Biochemist: This site mixes charged side chains with exposed hydrophobic ones, across a helix and neighbouring loops. A binder has to cover the greasy parts without stranding charges away from water. The target is the MPN domain of UPF0758 protein CD630_11440 from Clostridioides difficile, and the binder is a nanobody.

Target sequence: KIMNPWDIQRYYMDSLRYLKKEVFKAVLLNTKNEIISDVDVSIGTLSSSLVHPREVFKEAIRRSASKIIVMHNHPSGSVEPSREDKNITSRLIKCGEIIGIEIIDHIIIGDGLYFSFKENMII

Starting nanobody: EVQLVESGGGLVQAGESLRLSCAASGSLDDFLSIGWYRQPPGKQREGVAAILSNGRLKYAESVKGRFAISKANAKNTVYLQMNSLRPEDTAVYYCKVFNMEGMYWGQGTQVTVSS

Predicted structure:
Amino acid sequence: KIMNPWDIQRYYMDSLRYLKKEVFKAVLLNTKNEIISDVDVSIGTLSSSLVHPREVFKEAIRRSASKIIVMHNHPSGSVEPSREDKNITSRLIKCGEIIGIEIIDHIIIGDGLYFSFKENMII
Amino acid sequence: EVQLVESGGGLVQAGESLRLSCAASGSLDDFLSIGWYRQPPGKQREGVAAILSNGRLKYAESVKGRFAISKANAKNTVYLQMNSLRPEDTAVYYCKVFNMEGMYWGQGTQVTVSS
């Protein structure tokens, strides 16, 4: 059961922190904030064309998720959001509002560090 | 680029109020979030209050009901009204603007609440 950003980053840190490529992952949640599944949406350099709302939401709809947490790693180990990270996040939040499947956080994984948009009061 | 300057900090007694101001050098019309953070002595910086791009207000649980954030667009200024201050509110308070170009921080203003 996911209660805060610490819970989710703790679960995924070791699988993401050492990757040499960026991986964008959608973590699907039910109404009780339990993880239903996770899906790797993109492997390689993140861009809005590779992390498209349709790719994020198609699995969420198929699996009847109520909420989504998105995450990705920075191979550099830093966790500062890029301009593209901000663009992707804004687009996904708008789509989630329309579709009725909320994006409740975006978590960036570095080398033992994380950045949560929700924790930093950005969303 | 946005420059931010905080003011209004100082030394007050527990139970008193302060109003912090954050003057921006540019427009505050296009943002993802605008807010206040604080760094207590010897601790990490923590979020206090924010205005989101959709107009929603967010507050840390420890300040809910006591603090109020607002924005005056005509003055490019963000305010934090802090009521019923406690010694635990002692910190350097920072204004932050998060927009599509970056995260911008002010230099901070000290608030000290004595018992």

Structural biologist: Every structure and outcome we discuss is a computed prediction, with no experiment behind it. Numbering runs sequentially along each chain, not by an antibody scheme. At the start, the binder's CDR2 residues A50 and L52 rest on target M121 and I123, while F98 in CDR3 lies against target K86, F117 and I122. Each mutant is compared with the parent sequence, the best design so far.

Biochemist: What do L32→I and A50→V together do to affinity?

Structural biologist: Predicted affinity rises greatly, and this becomes the parent sequence. In CDR1, L32 only grazes the target, whereas I32 settles against its helix at S90, I93 and K94. V50, like alanine, meets target M121. Binder D30 gains a salt bridge and F31 a backbone hydrogen bond to target K94, and binder S53 bonds to target E97, though CDR3 loses contact with target F117 and N87. The pair seems to seat the binder better on the helix.

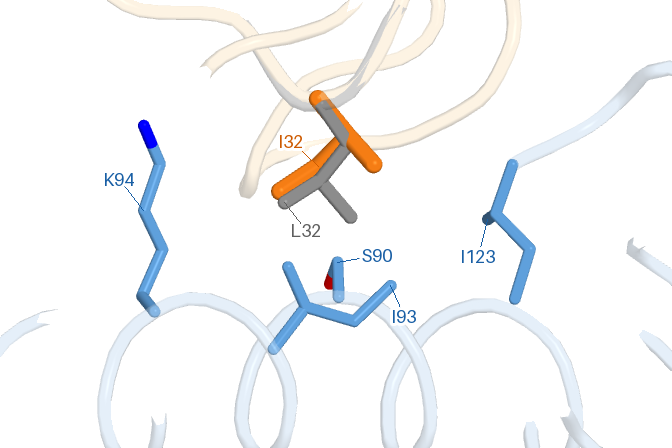
L32→I near target S90, I93 and K94, with the old binder laid onto the new pose, the old side chain gray, the new orange and target residues blue. Dashes in these pictures mark polar contacts in a single prediction; the text counts only contacts that most of the models share.

Biochemist: How does a mutant with S33→F and R56→M bind?

Structural biologist: Far more weakly, by prediction. In the parent, S33 of CDR1 hydrogen-bonds to the backbone of target I122, and R56 of CDR2 skims target E102. The mutant cannot be placed reliably. Phenylalanine lacks serine's hydroxyl and may crowd that backbone, but either replacement could be responsible.

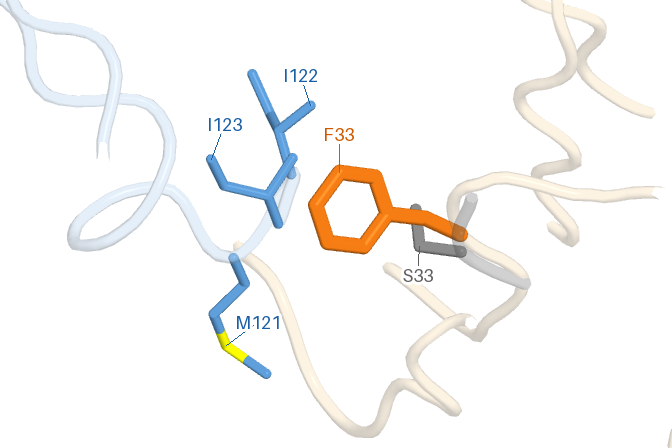
S33→F laid onto the parent's pose, near target M121, I122 and I123.

Biochemist: Is F98→W an improvement?

Structural biologist: Yes, a predicted improvement, and it is carried forward. Tryptophan keeps phenylalanine's contacts with target K86, S90, I122 and I123 and adds T89, I93 and F117. The larger ring probably fills more of the space between the target's helix and its C-terminal residues, although binder V50 loses touch with target M121.

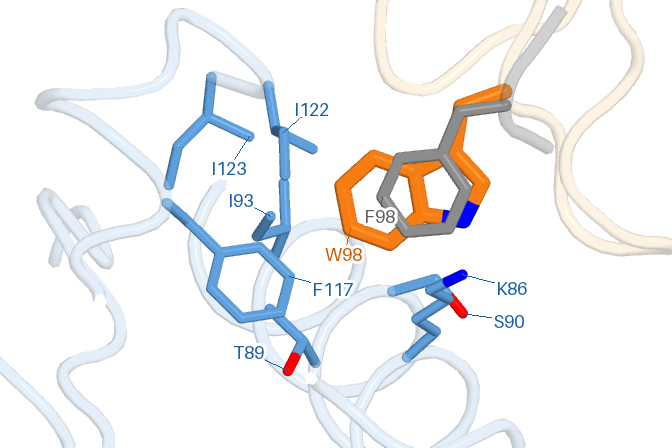
F98→W among target K86, T89, S90, I93, F117, I122 and I123.

Biochemist: What is the effect of the reversal, I32→L?

Structural biologist: Computed affinity falls sharply, so I32 stays. Both isomers lie against target S90, I93 and K94, and binder V50 even regains target M121, so the contacts don't explain the loss. Isoleucine branches closer to the backbone, which may suit the helix surface or the shape of CDR1.

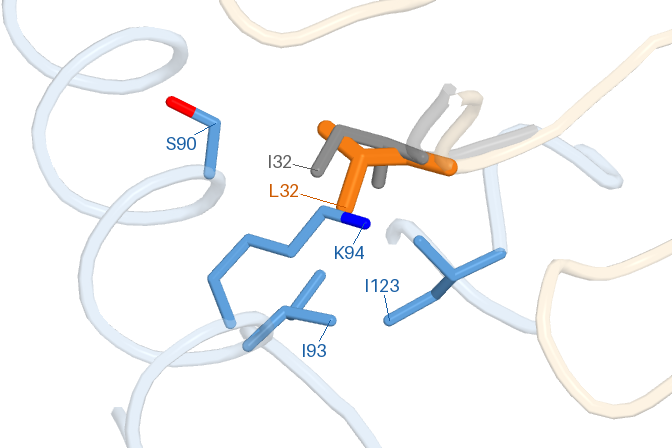
I32→L beside target S90, I93, K94 and I123.

Biochemist: How does R56→W with Y59→V compare with the parent?

Structural biologist: It is expected to bind more weakly. In this parent, R56 forms a salt bridge with target E102, while the uncharged tryptophan finds no lasting partner. Position 59, also in CDR2, only brushes target M121 either way. The lost charge pair is a plausible cause, though it isn't isolated.

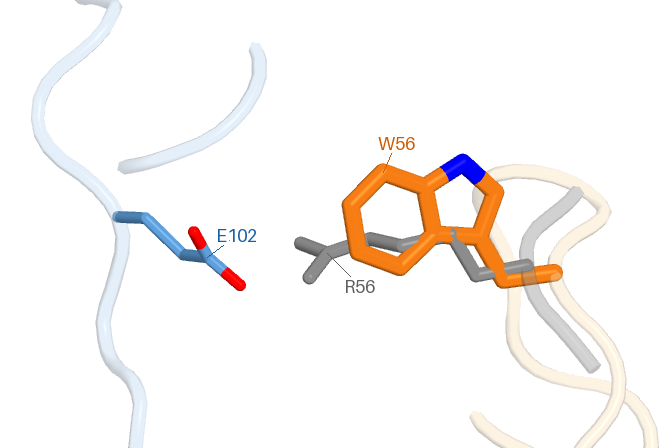
R56→W near target E102.

Biochemist: Does S53→R improve binding?

Structural biologist: No, it is a large predicted regression. This CDR2 serine hydrogen-bonds to target E97. Arginine makes a salt bridge there, but also brings its positive charge close to target K94. Binder F31 loses its bond to K94, and binder I32 comes away from target I93 and K94. The new bridge apparently costs CDR1 much of its hold.

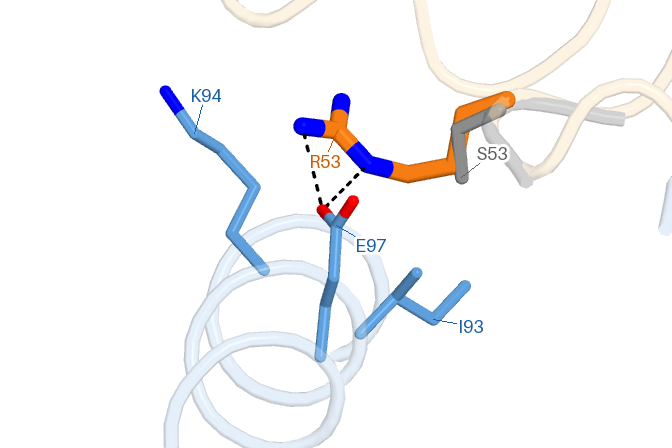
S53→R beside target I93, K94 and E97.

Biochemist: What happens to affinity with S53→Q and Y59→K?

Structural biologist: It drops steeply in the prediction. No dependable arrangement emerges to compare with the parent's bond from S53 to target E97, or Y59's faint contact with target M121. Glutamine can hydrogen-bond too, but may be too long here; the lysine's share is unknown.

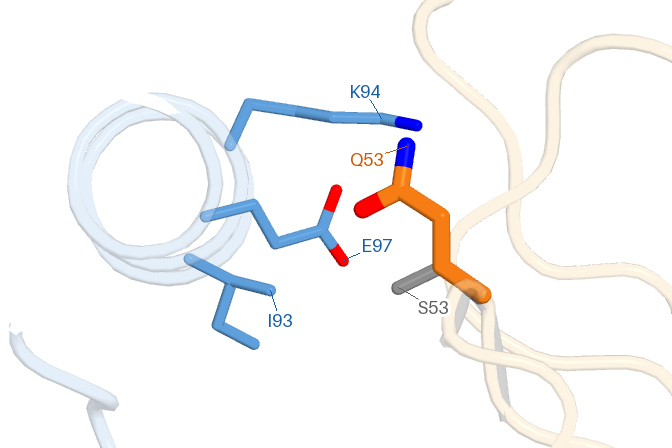
S53→Q laid onto the parent's pose, near target I93, K94 and E97.

Biochemist: And how does S33→F with K58→D bind?

Structural biologist: It is modelled as binding far more weakly, with its position on the target uncertain. The parent's S33 and K58 hydrogen-bond to the backbone of target I122 and I123, respectively. Neither new side chain normally donates a hydrogen bond, so the grip on the target's chain end probably suffers.

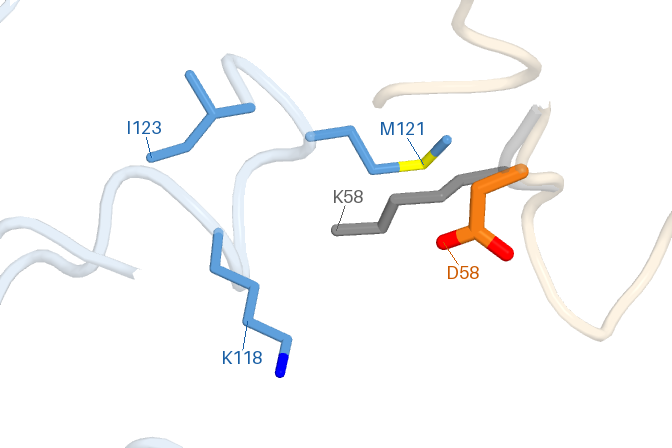
K58→D laid onto the parent's pose, near target K118, M121 and I123.

Biochemist: Are L52→G and N54→S, both in CDR2, an improvement?

Structural biologist: No, the prediction is a regression. Glycine has no side chain to replace leucine's against target I123, while position 54 stays at the fringe of target E97 and E102. Binder K58 trades its bond to target I123 for contact with K118 and M121, and binder W98 loses target I93. Emptying position 52 may let its neighbours shift.

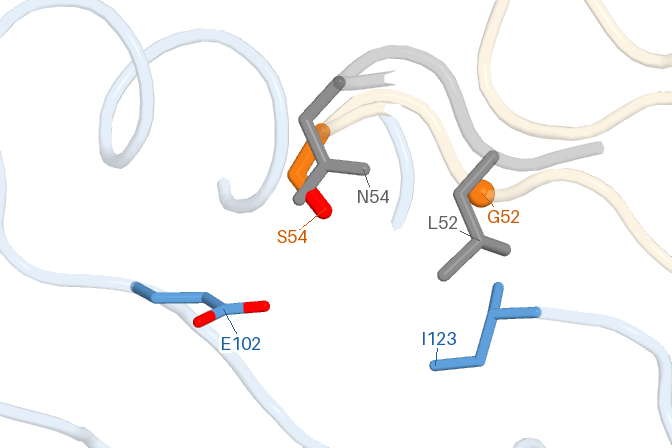
N54→S and L52→G near target E102 and I123.

Biochemist: How does Y59→L alone affect affinity?

Structural biologist: There is no discernible predicted effect, and the parent sequence stays. Tyrosine and leucine both scarcely reach target M121, which suggests that the ring and hydroxyl contribute little to this interface.

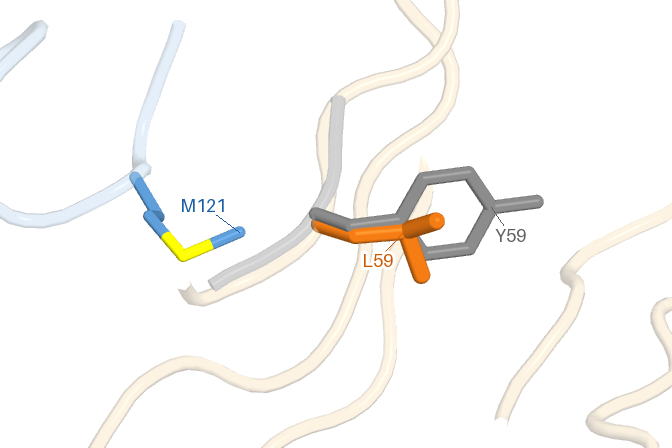
Y59→L near target M121.

Biochemist: How does the mutant with R56→K and M103→Q compare?

Structural biologist: Its computed binding is much weaker. Lysine keeps the positive charge but not the bridge to target E102, perhaps lacking the reach of arginine's guanidinium group. In CDR3, methionine rests against target K86, which glutamine hardly meets, and W98 loses target I93. Either replacement, or both, could account for it.

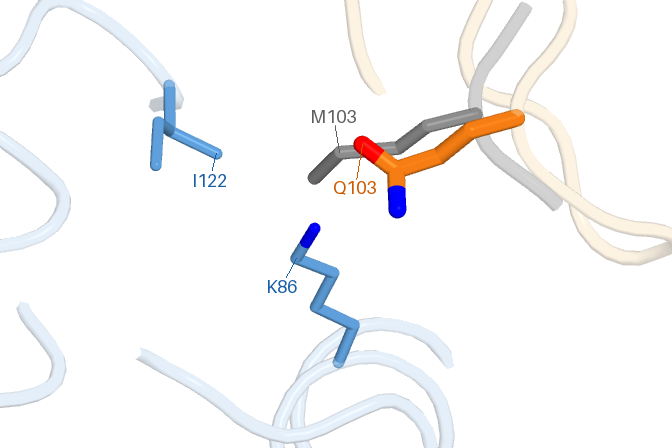
M103→Q near target K86 and I122.

Biochemist: Does F31→T with S53→T improve on the parent?

Structural biologist: No, it is a major predicted setback, without a trustworthy pose. The parent's F31 bonds to target K94 through its backbone, which threonine also has, so the ring may help shape CDR1. Alternatively, threonine's extra methyl at 53 may disturb the bond to target E97.

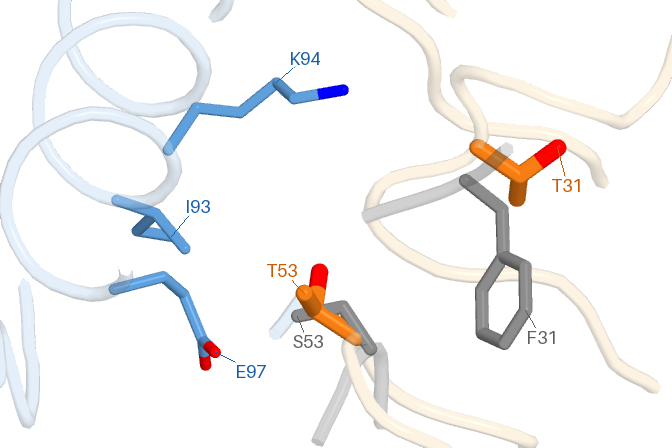
S53→T and F31→T near target I93, K94 and E97.

Biochemist: What do D30→Y and S53→D do to affinity?

Structural biologist: Expected affinity decreases greatly, and the complex is too uncertain to read. Tyrosine removes the charge that pairs with target K94, while aspartate puts a negative charge where serine bonds to the target's acidic E97. Both look electrostatically unfavorable.

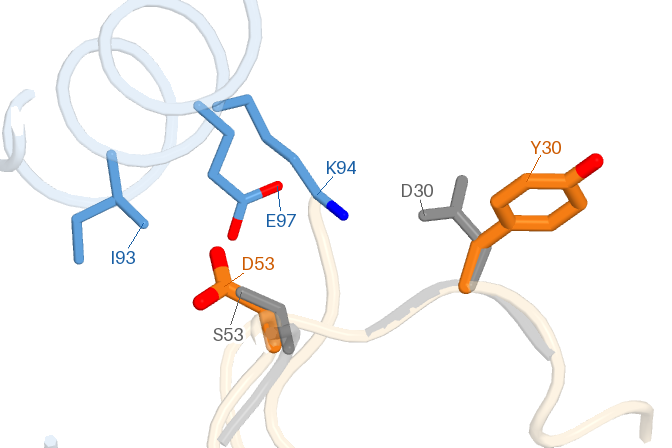
S53→D and D30→Y laid onto the parent's pose, near target I93, K94 and E97.

Biochemist: How does the single mutant D30→A bind?

Structural biologist: Far more weakly than the parent, according to the prediction, and with no well-defined placement. Alanine cannot make aspartate's salt bridge to target K94. Since nothing else changes, this points to D30 itself, probably as an anchor holding CDR1 to the helix.

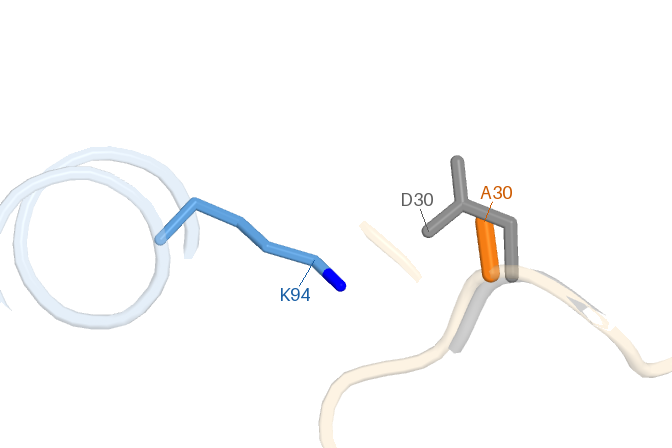
D30→A laid onto the parent's pose, near target K94.

Biochemist: Is L52→R with K58→N an improvement?

Structural biologist: Yes, predicted binding improves, and both enter the parent sequence. R52 keeps leucine's contact with target I123 and adds a salt bridge to E102 and a hydrogen bond to the I103 backbone. Arginine plausibly suits this spot because it has a hydrocarbon stem and a charged tip. N58 retains lysine's bond to the target's I123 backbone, adds one to the K118 backbone and leans on M121. Binder N54 now bonds to target E102 and binder V50 meets target M121 and I123, though W98 gives up target I93. The credit belongs to the pair.

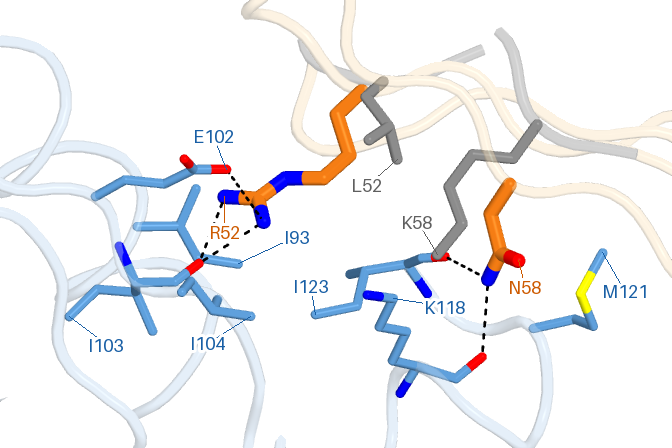
K58→N and L52→R among target E102, I103, K118, M121 and I123.

Biochemist: What effect does S53→R have in this parent?

Structural biologist: Modelled affinity is about the same, so serine stays. Arginine again swaps the hydrogen bond to target E97 for a salt bridge, approaches target K94 and costs binder F31 its backbone bond. This time binder I32 keeps its contacts. Perhaps the remodelled CDR2 steadies the interface enough to absorb the replacement.

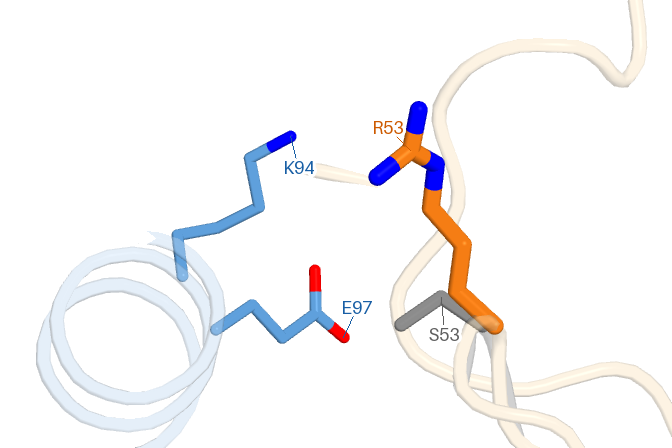
S53→R beside target K94 and E97.

Biochemist: How does R52→W with N58→Y bind?

Structural biologist: It is predicted to bind far more weakly, and no convincing complex forms. Tryptophan cannot reproduce arginine's bridge to target E102, and tyrosine may be too bulky for asparagine's bonds to the target backbone at K118 and I123.

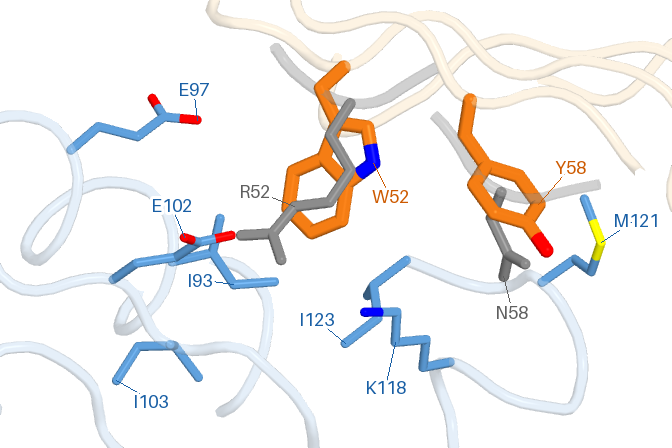
R52→W and N58→Y near target E102, I103, K118, M121 and I123.

Biochemist: Does R56→Y with N58→Y improve binding?

Structural biologist: No, the computed regression is large. Y56 has no stable contact in place of the bridge to target E102. Y58 lies against target K118 but makes neither of asparagine's backbone bonds, and binder V50 loses target I123. Aromatic surface seems a poor substitute for these directed polar contacts.

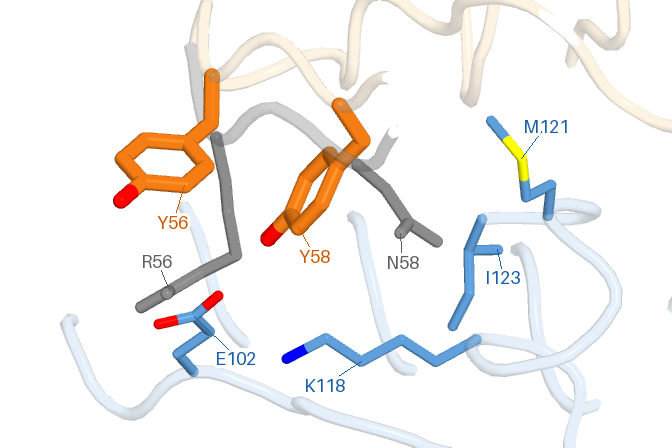
N58→Y and R56→Y near target E102, K118, M121 and I123.

Biochemist: What is the effect of N58→Q with K96→D?

Structural biologist: Predicted affinity decreases. Glutamine, a methylene longer, keeps target K118 and M121 but misses the I123 backbone, and binder V50 loses target M121. In CDR3, K96 only grazes target I122, and aspartate makes no persistent contact. The lost bond may matter, as may the charge reversal.

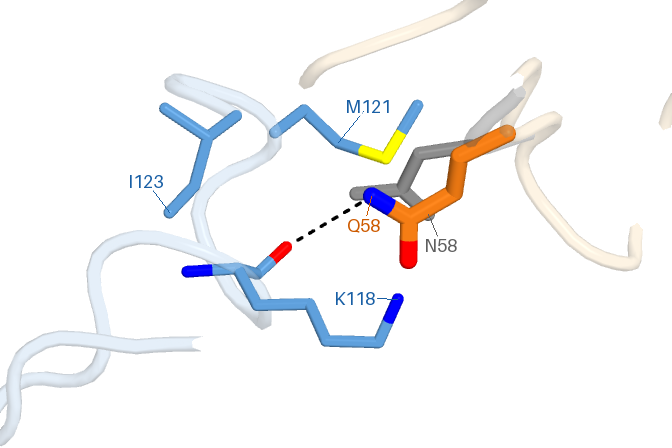
N58→Q near target K118, M121 and I123.

Biochemist: Which design comes out best overall?

Structural biologist: The one carrying L32→I, A50→V, L52→R, K58→N and F98→W. It is predicted to bind far better than the starting nanobody, with a confidently modelled interface.

Its sequence: EVQLVESGGGLVQAGESLRLSCAASGSLDDFISIGWYRQPPGKQREGVAVIRSNGRLNYAESVKGRFAISKANAKNTVYLQMNSLRPEDTAVYYCKVWNMEGMYWGQGTQVTVSS

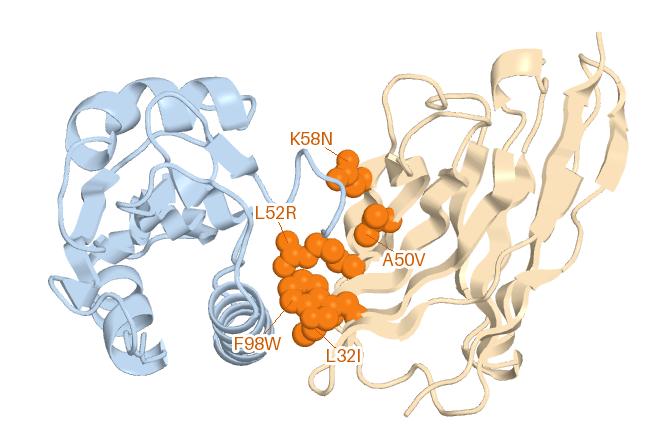
The whole final complex, with the target pale blue, the binder pale orange and side chains that differ from the start as orange spheres.

Biochemist: So what does this target want from a binder?

Structural biologist: The predictions favor a closely fitted hydrophobic centre: isoleucine at 32 against the target's helix, tryptophan at 98 between that helix and the chain end, and V50 alongside target M121 and I123. Around it they favor aspartate at 30 for target K94, a small serine at 53 for target E97, and arginines at 52 and 56 for target E102. The binder's short polar S33 and N58 hold the target's backbone. Support is most direct at 30, 32, 53 and 98; the others change only in pairs.

The predictions argue against leucine at 32, removing the acid at 30, and combinations that put aromatic rings at 33, 52, 56 or 58. Arginine at 53, close to target K94, is at best neutral. Position 59 tolerates leucine, but within the interface, a side chain's length and branching appear to matter along with its charge.